The target is a phage head-tail joining protein, or possibly one domain of it: MYRPRDPFTVSMLILKPYTKTVKMVATKTYPKPEEVQEDMRISASFRTFGGSESVSNGIVTIIDTAIIETWYRPDITADCQIYVYETGKTYDIIQTPEDIDMRHQFLKFKVKAIGGKP

The starting binder is a nanobody of 123 residues: QVQLQESGGGLVQPGGSLRLSCAASGDISSGTEMGWYRQAPGHQRELVAVKLSPYYSFYTESVKGRFTISRDNARKMVYLQMNSLKPEDTAVYYCNAVDQGGGYKGGYAKSYWGQGTQVTVSS

Here is the predicted structure of the unmutated complex.
């Protein structure tokens, strides 16, 4: 029987992409947080690796990744982004979200901070 | 079940102030996220402010510095102080309460809405 490690206390927003045609080019676009309706709000756990650092050939690379776990829902796909209200940061989903044990109870996925933007 | 009742809307001149109130009744907990949305004619409903914890509130960009959300858990009230009002703030303002799903069948937030209160900013 699976149990989440951490309580789901972090308020987040699912940003679902849509296609916007600009000069006849289909462009993948994400909504601004204020444009997203409340049914895309989730309460989740957010676990970082403590400001993950990677050292290769004496070069330190900071990797800002995290694991998010929340209640199961089928509409979070790998092309969504996650906005964390308290930090104002947006994350890309970098692994297909996992329906833990296919039981439709919990969803787990890994995210990466977008582009080092301030 | 949760019921929400807004009050405090009205007609005000640009630069004026209004304070909206929302009384919650029913089974509402301190973990319920309460906030305000607004909808102008011909526009999609948008988030205005939400009280996320005693120490943190989110505001949409256009109202930052002008609006303040506050919450009184003992009285089950949430307030929106609106200062320096502009014509573009004209909308129906809705109180909203969001409970996240729980248990093994959770996933989607349960959301409760008030009936709305009209705010009109016009000279």
């Amino acid at each position: 029987m699976y149990r989440p490690r951490d309580p789901f206390t972090v308020s987040m927003l699912i940003l679902k992409p849509y296609t916007k045609t600009v000069k006849m080019v289909a462009t993948k676009t994400y909504p601004k947080p204020e444009e997203v309706q409340e049914d895309m709000r989730i309460s989740a756990s957010f676990r970082t690796f403590g400001g993950s650092e990677s050292v290769s050939n004496g070069i330190v690379t900071i990797i800002d990744t995290a694991i998010i776990e929340t209640w199961y829902r089928p509409d979070i796909t790998a092309d969504c982004q996650i906005y964390v209200y308290e930090t104002g940061k947006t994350y890309d989903i970098i692994q297909t979200p996992e329906d833990i044990d296919m039981r439709h109870q919990f969803l787990k996925f890994k995210v990466k901070a977008i582009g080092g933007k301030p | 079940q949760v019921q929400l009742q807004e009050s405090g809307g009205g007609l005000v001149q640009p630069g004026g102030s209004l304070r909206l109130s929302c009384a919650a009744s029913g089974d509402i907990s301190s973990g319920t996220e309460m906030g305000w949305y607004r909808q102008a004619p011909g526009h999609q409903r948008e988030l205005v402010a939400v009280k996320l914890s005693p120490y943190y509130s989110f505001y949409t960009e256009s109202v930052k510095g002008r609006f303040t959300i506050s919450r009184d858990n003992a009285r089950k009230m949430v307030y929106l102080q609106m200062n320096s009002l502009k014509p573009e703030d004209t909308a129906v303002y809705y109180c909203n309460a969001v409970d996240q799903g729980g248990g093994y069948k959770g996933g989607y937030a349960k959301s409760y809405w008030g009936q709305g209160t009209q705010v009109t900013v016009s000279s």

The site draws on three kinds of structure in the target. Pro33, Glu34, Glu35, Glu38 and Asp39 lie in helices; Thr9, Ser11, Arg41, Ile42, Ser43, Trp71 and Tyr83 in strands; and Val36, Gln37, Tyr72, Arg73, Pro74, Asp75, Tyr85 and Glu86 in loops. Both chains are numbered sequentially, so nanobody positions follow no antibody numbering scheme.

All the interfaces here are computer models, and their effects on binding are predicted, not measured. Each candidate is made from the current lead, the best design so far, and compared with it. We begin with the starting nanobody, which has no reliable placement on the target.

The first candidate has valine in place of Leu52, in the binder's CDR2 loop, and valine in place of Tyr108, in CDR3. Predicted binding is essentially unchanged. Both side chains shrink, but neither design settles into a dependable position, so there are no contacts to compare. The starting sequence remains the lead.

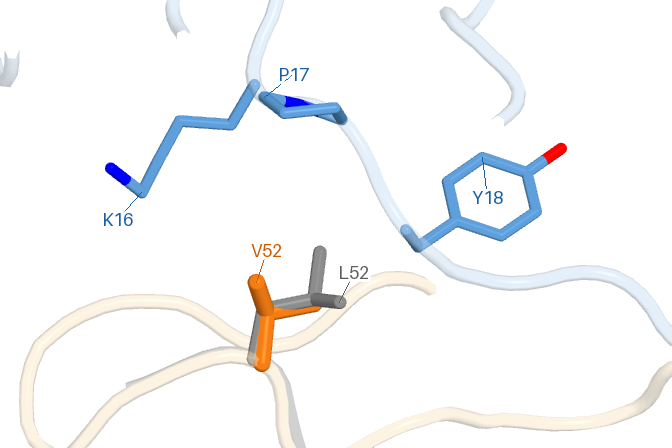
Valine in place of Leu52 near target Lys16, Pro17 and Tyr18, with the old binder overlaid on the new pose; in the close-ups, old side chains are gray, new ones orange and target residues blue. The close-ups each come from a single predicted structure, whose polar contacts are dashed; only those that persist from model to model count as bonds in the text.

Next come tryptophan in place of Phe58, in CDR2, and valine in place of Gly107, in CDR3. Together they are predicted to strengthen binding. A defined interface appears, with Trp58 resting against the target's Pro33, Glu34 and Tyr85 and hydrogen bonding to its Tyr83. Tryptophan offers a broader ring than phenylalanine and adds an NH donor, which suits a patch of proline and tyrosines. Val107 finds no consistent partner, although this pairing cannot separate the two effects. Both swaps carry forward.

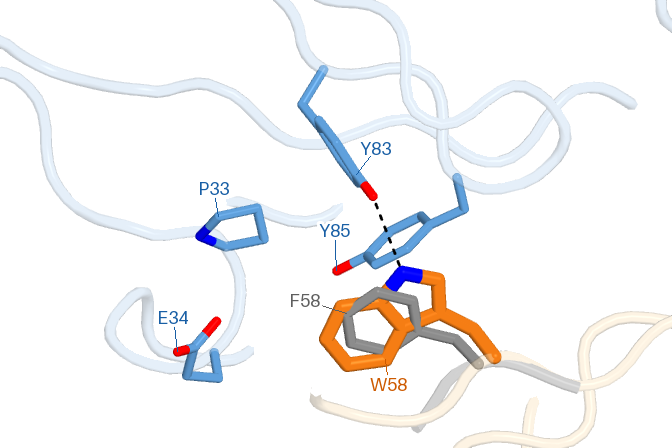
Tryptophan in place of Phe58, with target Pro33, Glu34, Tyr83 and Tyr85.

Leucine in place of Gln100, a single swap in CDR3, is predicted to boost binding. The glutamine lies against the target's Ile42 and Ser43 and hydrogen bonds to the Ser43 backbone. Leucine gives up that bond but extends the packing to Arg41 on the same strand. The likely lesson is that nonpolar contact is worth more here than the hydrogen bond; even arginine has a hydrocarbon stem to lean on. This becomes the current lead.

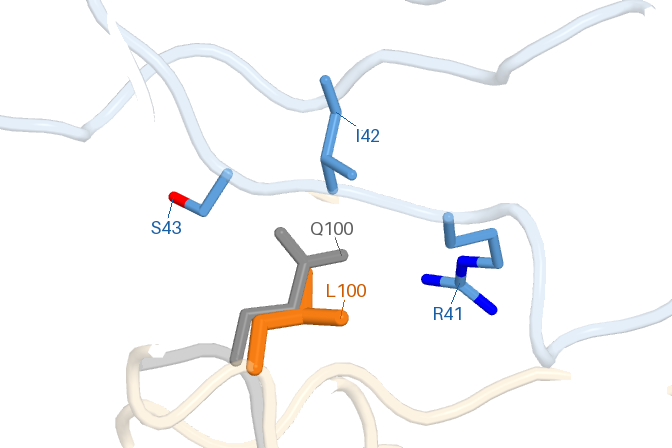
Leucine in place of Gln100, with target Arg41, Ile42 and Ser43.

Now CDR3 takes glycine in place of Val107, restoring the original residue, and proline in place of Ala109. The prediction is for stronger binding. Where valine had no lasting contact, Gly107 makes a main-chain hydrogen bond with the backbone of target Tyr72. Ala109 only grazed the target's Glu38 and Arg41, whereas proline sits against Asp39. Between them, the binder's Tyr108 gains contact with target Asp75. A flexible glycine and a rigid proline may together shape the loop to fit, and both are kept.

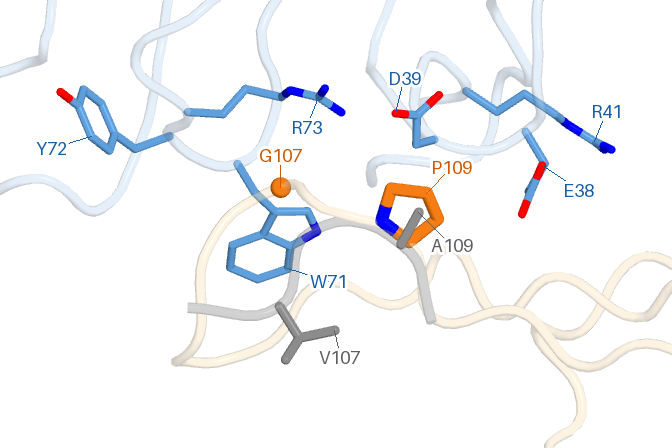
Proline in place of Ala109 and glycine in place of Val107, with target Glu38, Asp39, Arg41 and Tyr72.

With arginine in place of Leu52 and glutamate in place of Gly107, binding is predicted to weaken sharply. In the lead, Leu52 lies against target Tyr85 and Gly107 holds the backbone bond to Tyr72; the candidate has no trustworthy placement. One swap puts charge at a nonpolar contact, and the other adds a side chain where two backbones meet. Either could be responsible, and neither is kept.

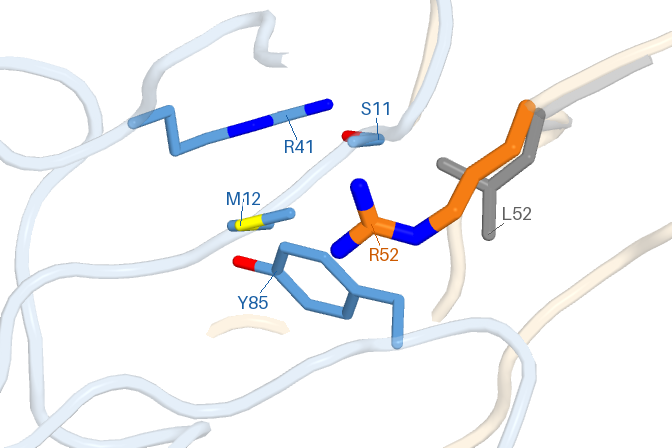
Arginine in place of Leu52, overlaid on the lead's pose, with target Ser11, Met12, Arg41 and Tyr85.

Another candidate carries lysine in place of Gly103 and leucine in place of Gly106, both in CDR3. These are predicted to diminish binding greatly. Gly103 only brushes target Trp71, and Gly106 brushes Trp71 and Tyr72, yet without them the model cannot position the nanobody reliably. Such light contacts do not explain the loss. Perhaps the loop needs glycine's small size or backbone freedom at one of these positions. The lead stands.

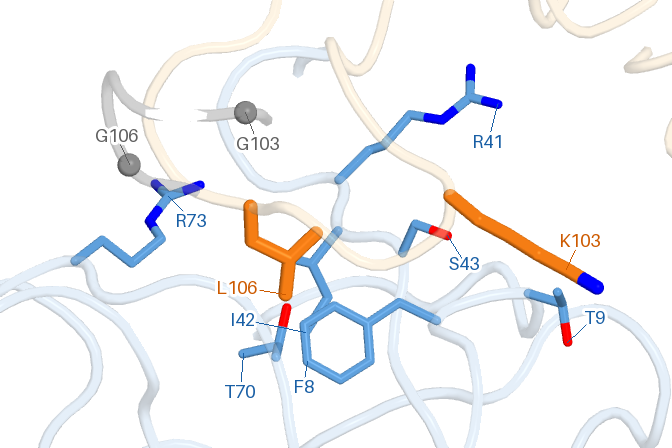
Lysine in place of Gly103 and leucine in place of Gly106, overlaid on the lead's pose, with target residues including Thr9, Ser43, Thr70 and Arg73.

Asparagine in place of Trp58 is predicted to weaken binding severely. The ring that covered target Pro33, Glu34 and Tyr85 and bonded to Tyr83 is gone, and the well-defined complex goes with it. Asparagine can donate a hydrogen bond too, but it probably lacks the reach and surface to fill this patch. Because the swap comes alone, it shows directly that the modelled interface depends on this position. Trp58 stays.

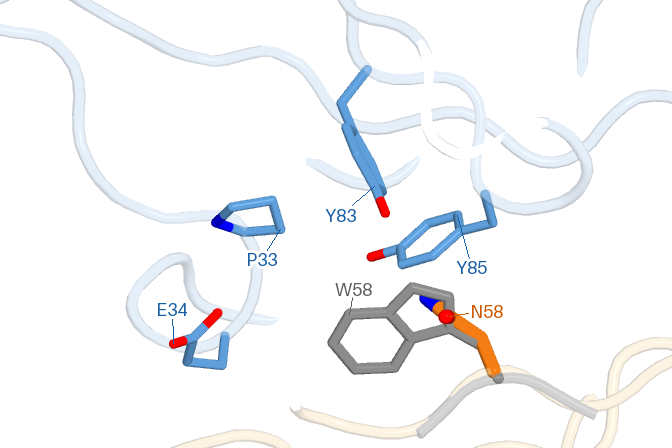
Asparagine in place of Trp58, overlaid on the lead's pose, with target Pro33, Glu34, Tyr83 and Tyr85.

Consider glutamine in place of the binder's Glu33, in CDR1, together with asparagine in place of Leu100. Predicted binding is greatly diminished. In the lead, Glu33 hydrogen bonds to target Ser11 and forms a salt bridge with Arg41, while Leu100 covers Arg41 through Ser43. Glutamine keeps the shape but loses the charge, and asparagine makes a nonpolar contact polar. The placement becomes uncertain, possibly because both swaps disturb partners of Arg41. Both are dropped.

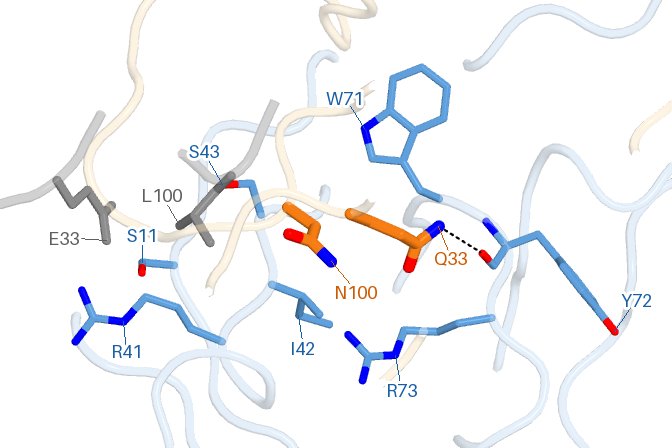
Asparagine in place of Leu100 and glutamine in place of Glu33, with target residues including Ser11, Arg41, Ile42 and Ser43.

Three swaps now come together: phenylalanine in place of Trp58, asparagine in place of Leu100 and serine in place of Gly106. They are predicted to weaken binding by a wide margin, and no dependable complex emerges. Phenylalanine cannot make tryptophan's hydrogen bond to target Tyr83, asparagine is less suited to packing on Ile42, and serine alters a glycine near Trp71 and Tyr72. The loss cannot be divided among them, and the lead is unchanged.

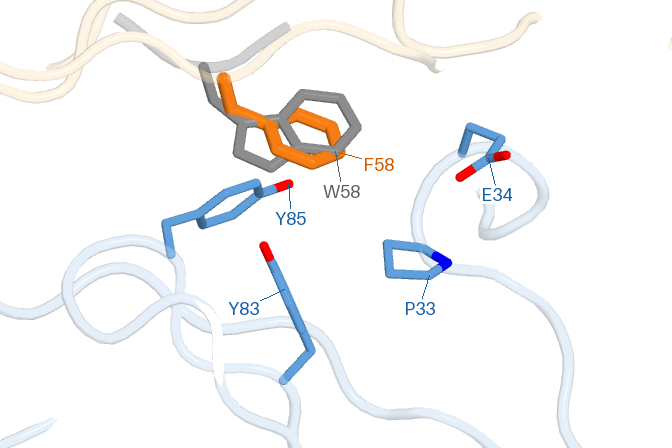
Phenylalanine in place of Trp58, with target Pro33, Glu34, Tyr83 and Tyr85.

Proline in place of the binder's Glu33, paired with alanine in place of Gly101 in CDR3, is predicted to diminish binding substantially. Proline can reproduce neither the salt bridge to target Arg41 nor the side-chain bond to Ser11. Gly101 hydrogen bonds through its backbone to target Trp71, and even a methyl group might upset that geometry. With no clear placement to inspect, either explanation remains possible. The candidate is set aside.

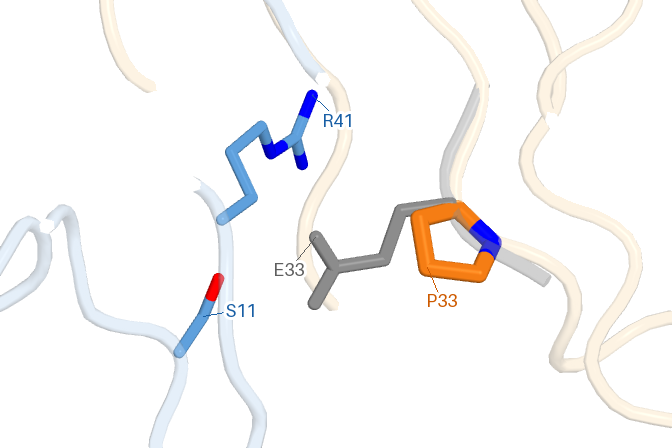
Proline in place of Glu33, overlaid on the lead's pose, with target Ser11 and Arg41.

The next candidate has glycine in place of both Tyr108 and Pro109. It is predicted to weaken binding. The tyrosine had lain along the target's Arg73, Pro74 and Asp75, and the proline against Asp39; neither glycine holds a contact. The binder's framework residue Thr60 also loses touch with target Glu34. Removing both rings takes away packing surface and probably loosens CDR3, so the lead keeps them.

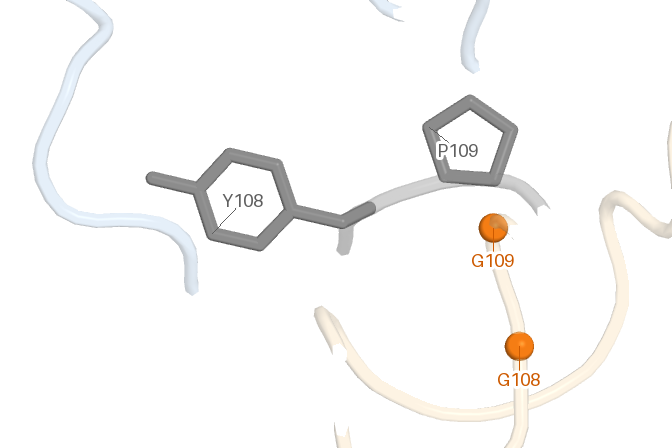
Glycine in place of Tyr108 and Pro109, with the old binder overlaid on the new pose and no target residue near enough to draw.

In CDR2, take serine in place of Pro54, alanine in place of Tyr56 and threonine in place of Ser57. The trio is predicted to boost binding. Pro54 had no regular partner, but serine hydrogen bonds to target Glu86, a natural match of hydroxyl and carboxylate. Ala56 still touches Glu86, though it loses the tyrosine's packing on Tyr85 and its bond to that residue's backbone. Position 57 has no stable contact before or after.

Elsewhere, the binder's Leu52 now reaches target Glu86, and framework Tyr37 gains a hydrogen bond to target Arg41. A less bulky loop may let the nanobody seat more closely, although no single swap can take the credit. All three enter the current lead.

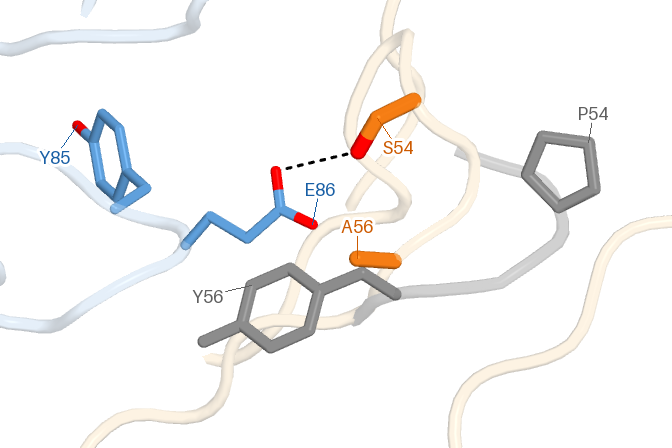
Alanine in place of Tyr56 and serine in place of Pro54, with target Tyr85 and Glu86.

For leucine in place of Pro109, the prediction is much weaker binding. Proline's compact ring rests on target Asp39, whereas the leucine version has no reliable placement. A larger, branched hydrocarbon may fit poorly beside this charged stretch of the target, and it also lifts proline's restraint on the backbone. Pro109 is retained.

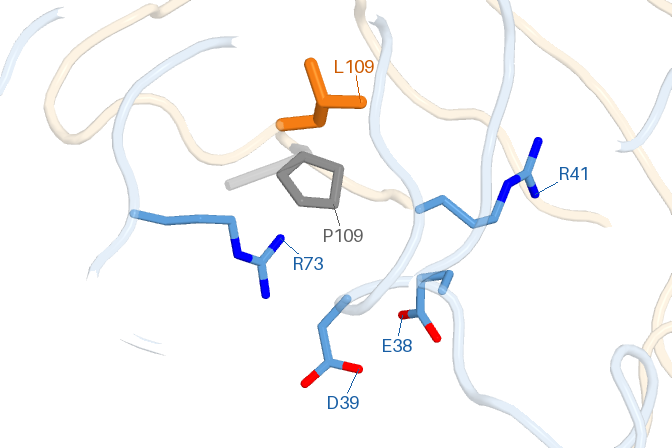
Leucine in place of Pro109, overlaid on the lead's pose, with target Glu38, Asp39, Arg41 and Arg73.

Glutamate in place of Leu100 is predicted to diminish binding markedly. Leucine's packing along target Arg41, Ile42 and Ser43 gives way to glancing contact with Ser43 and Trp71. One might expect a salt bridge with Arg41, but none appears, and the binder's Glu33 already pairs with that arginine. Like the earlier comparison with glutamine, this suggests a preference for a nonpolar side chain. Leucine stays.

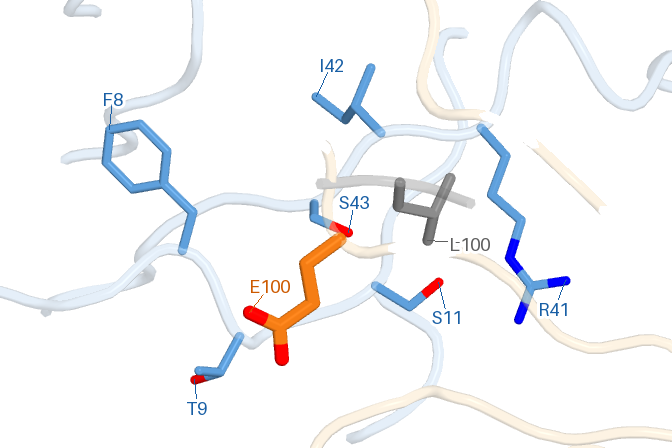
Glutamate in place of Leu100, with target residues including Arg41, Ile42 and Ser43.

With phenylalanine in place of Gly102, in CDR3, and asparagine in place of Pro109, predicted binding holds about level. Gly102 skimmed target Trp71, and the new ring finds no steady partner. Asn109 trades packing on Asp39 for hydrogen bonding to the backbone of target Glu38 and Arg41, while the binder's Tyr108 loses contact with Asp75. Gains and losses may cancel. Proline is therefore not the only workable residue at 109, at least in this combination, but the lead does not change.

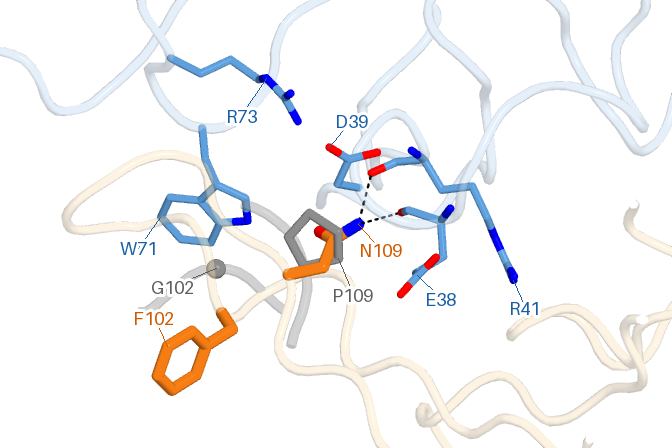
Asparagine in place of Pro109 and phenylalanine in place of Gly102, with target residues including Glu38, Asp39, Arg41 and Trp71.

Phenylalanine in place of Leu52 and leucine in place of Gly107 are together predicted to weaken binding. Phe52 keeps the contact with target Tyr85 but exchanges Glu86 for Ser11. Leu107 merely grazes target Tyr72, without glycine's backbone bond, and the binder's Tyr108 slips off Pro74. Valine at 107 also lacked that bond, which suggests that a bulky side chain hinders the approach. Neither swap is adopted.

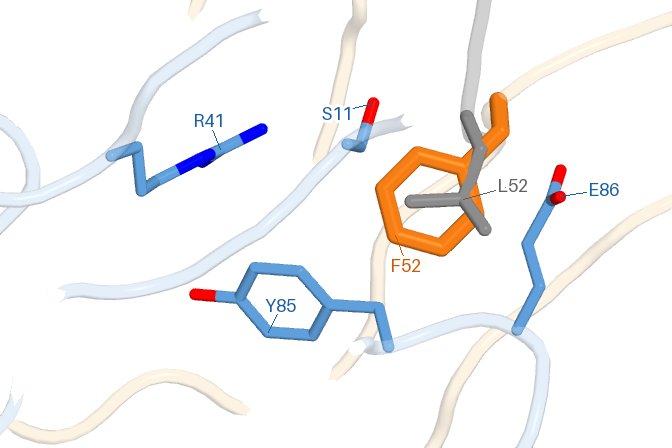
Phenylalanine in place of Leu52, with target Ser11, Arg41, Tyr85 and Glu86.

CDR3 then receives glutamate in place of Val98 and arginine in place of Gly102. Binding is predicted to weaken drastically, and the nanobody's position becomes uncertain. Val98 lies against target Glu38 and Arg41, so glutamate there could be repelled by the first even if drawn to the second. Arg102 adds charge and bulk near target Trp71, though bulk alone seems an incomplete explanation, since the phenylalanine candidate held level. The lead stays as it is.

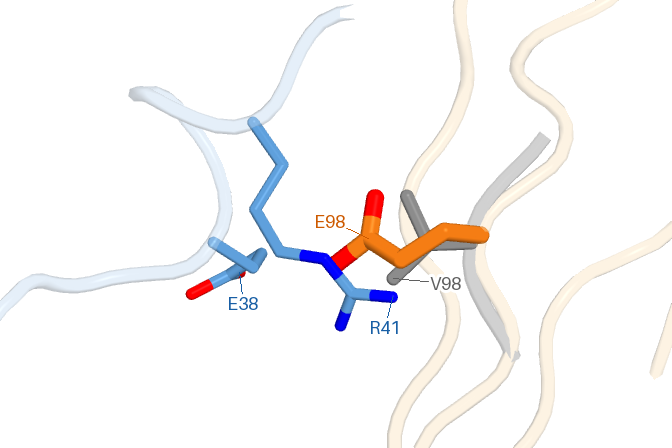
Glutamate in place of Val98, overlaid on the lead's pose, with target Glu38 and Arg41.

The best design overall is the lead that acquired the three CDR2 swaps: QVQLQESGGGLVQPGGSLRLSCAASGDISSGTEMGWYRQAPGHQRELVAVKLSSYATWYTESVKGRFTISRDNARKMVYLQMNSLKPEDTAVYYCNAVDLGGGYKGGYPKSYWGQGTQVTVSS

It differs from the start at Ser54, Ala56, Thr57, Trp58, Leu100 and Pro109. It is predicted to bind far more strongly than the starting nanobody, and its modelled interface is well defined.

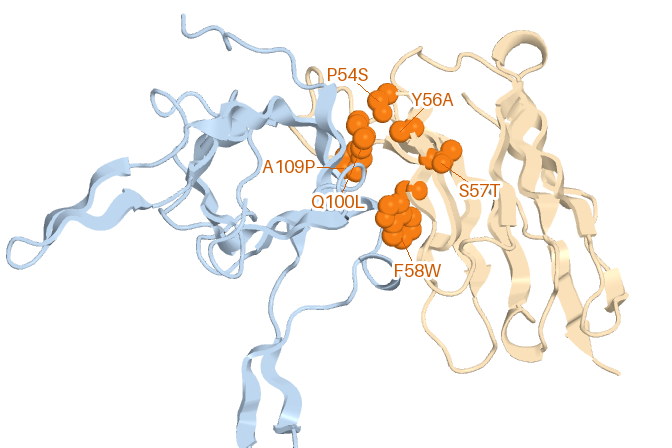
The final complex, with the target pale blue, the binder pale orange and the side chains that differ from the start as orange spheres.

What does this target want from a binder? The predictions favor tryptophan at binder position 58, packing on target Glu34 and Tyr85 and bonding to Tyr83, and leucine at 100, along the strand from Arg41 to Ser43. Single swaps support both. Position 109 suits a compact residue, with proline against target Asp39 and asparagine a possible alternative.

Evidence from combined swaps favors binder Glu33 opposite target Arg41 and Ser11, Val98 against Glu38 and Arg41, Gly107 beside the Tyr72 backbone, and Tyr108 across Arg73 to Asp75. Near target Tyr85 and Glu86, it favors Leu52 with small residues at 54 and 56, including a hydroxyl for Glu86.

The framework also contributes in the model, although these positions were never varied. Binder Arg45 bonds to target Gln37 and forms a salt bridge with Glu38, which Trp113 and CDR3's Ser111 also hydrogen bond. Binder Tyr37 bonds to target Arg41, while Leu47 and Thr60 meet Glu34, as does Glu46 despite their like charges.

The predictions argue against a small polar residue at 58, a polar or acidic one at 100, and leucine at 109. Less directly, they discourage removing the charge at binder position 33, adding charge at 52 or 98, stripping the side chains from 108 and 109, and replacing the CDR3 glycines at 101, 103, 106 and 107.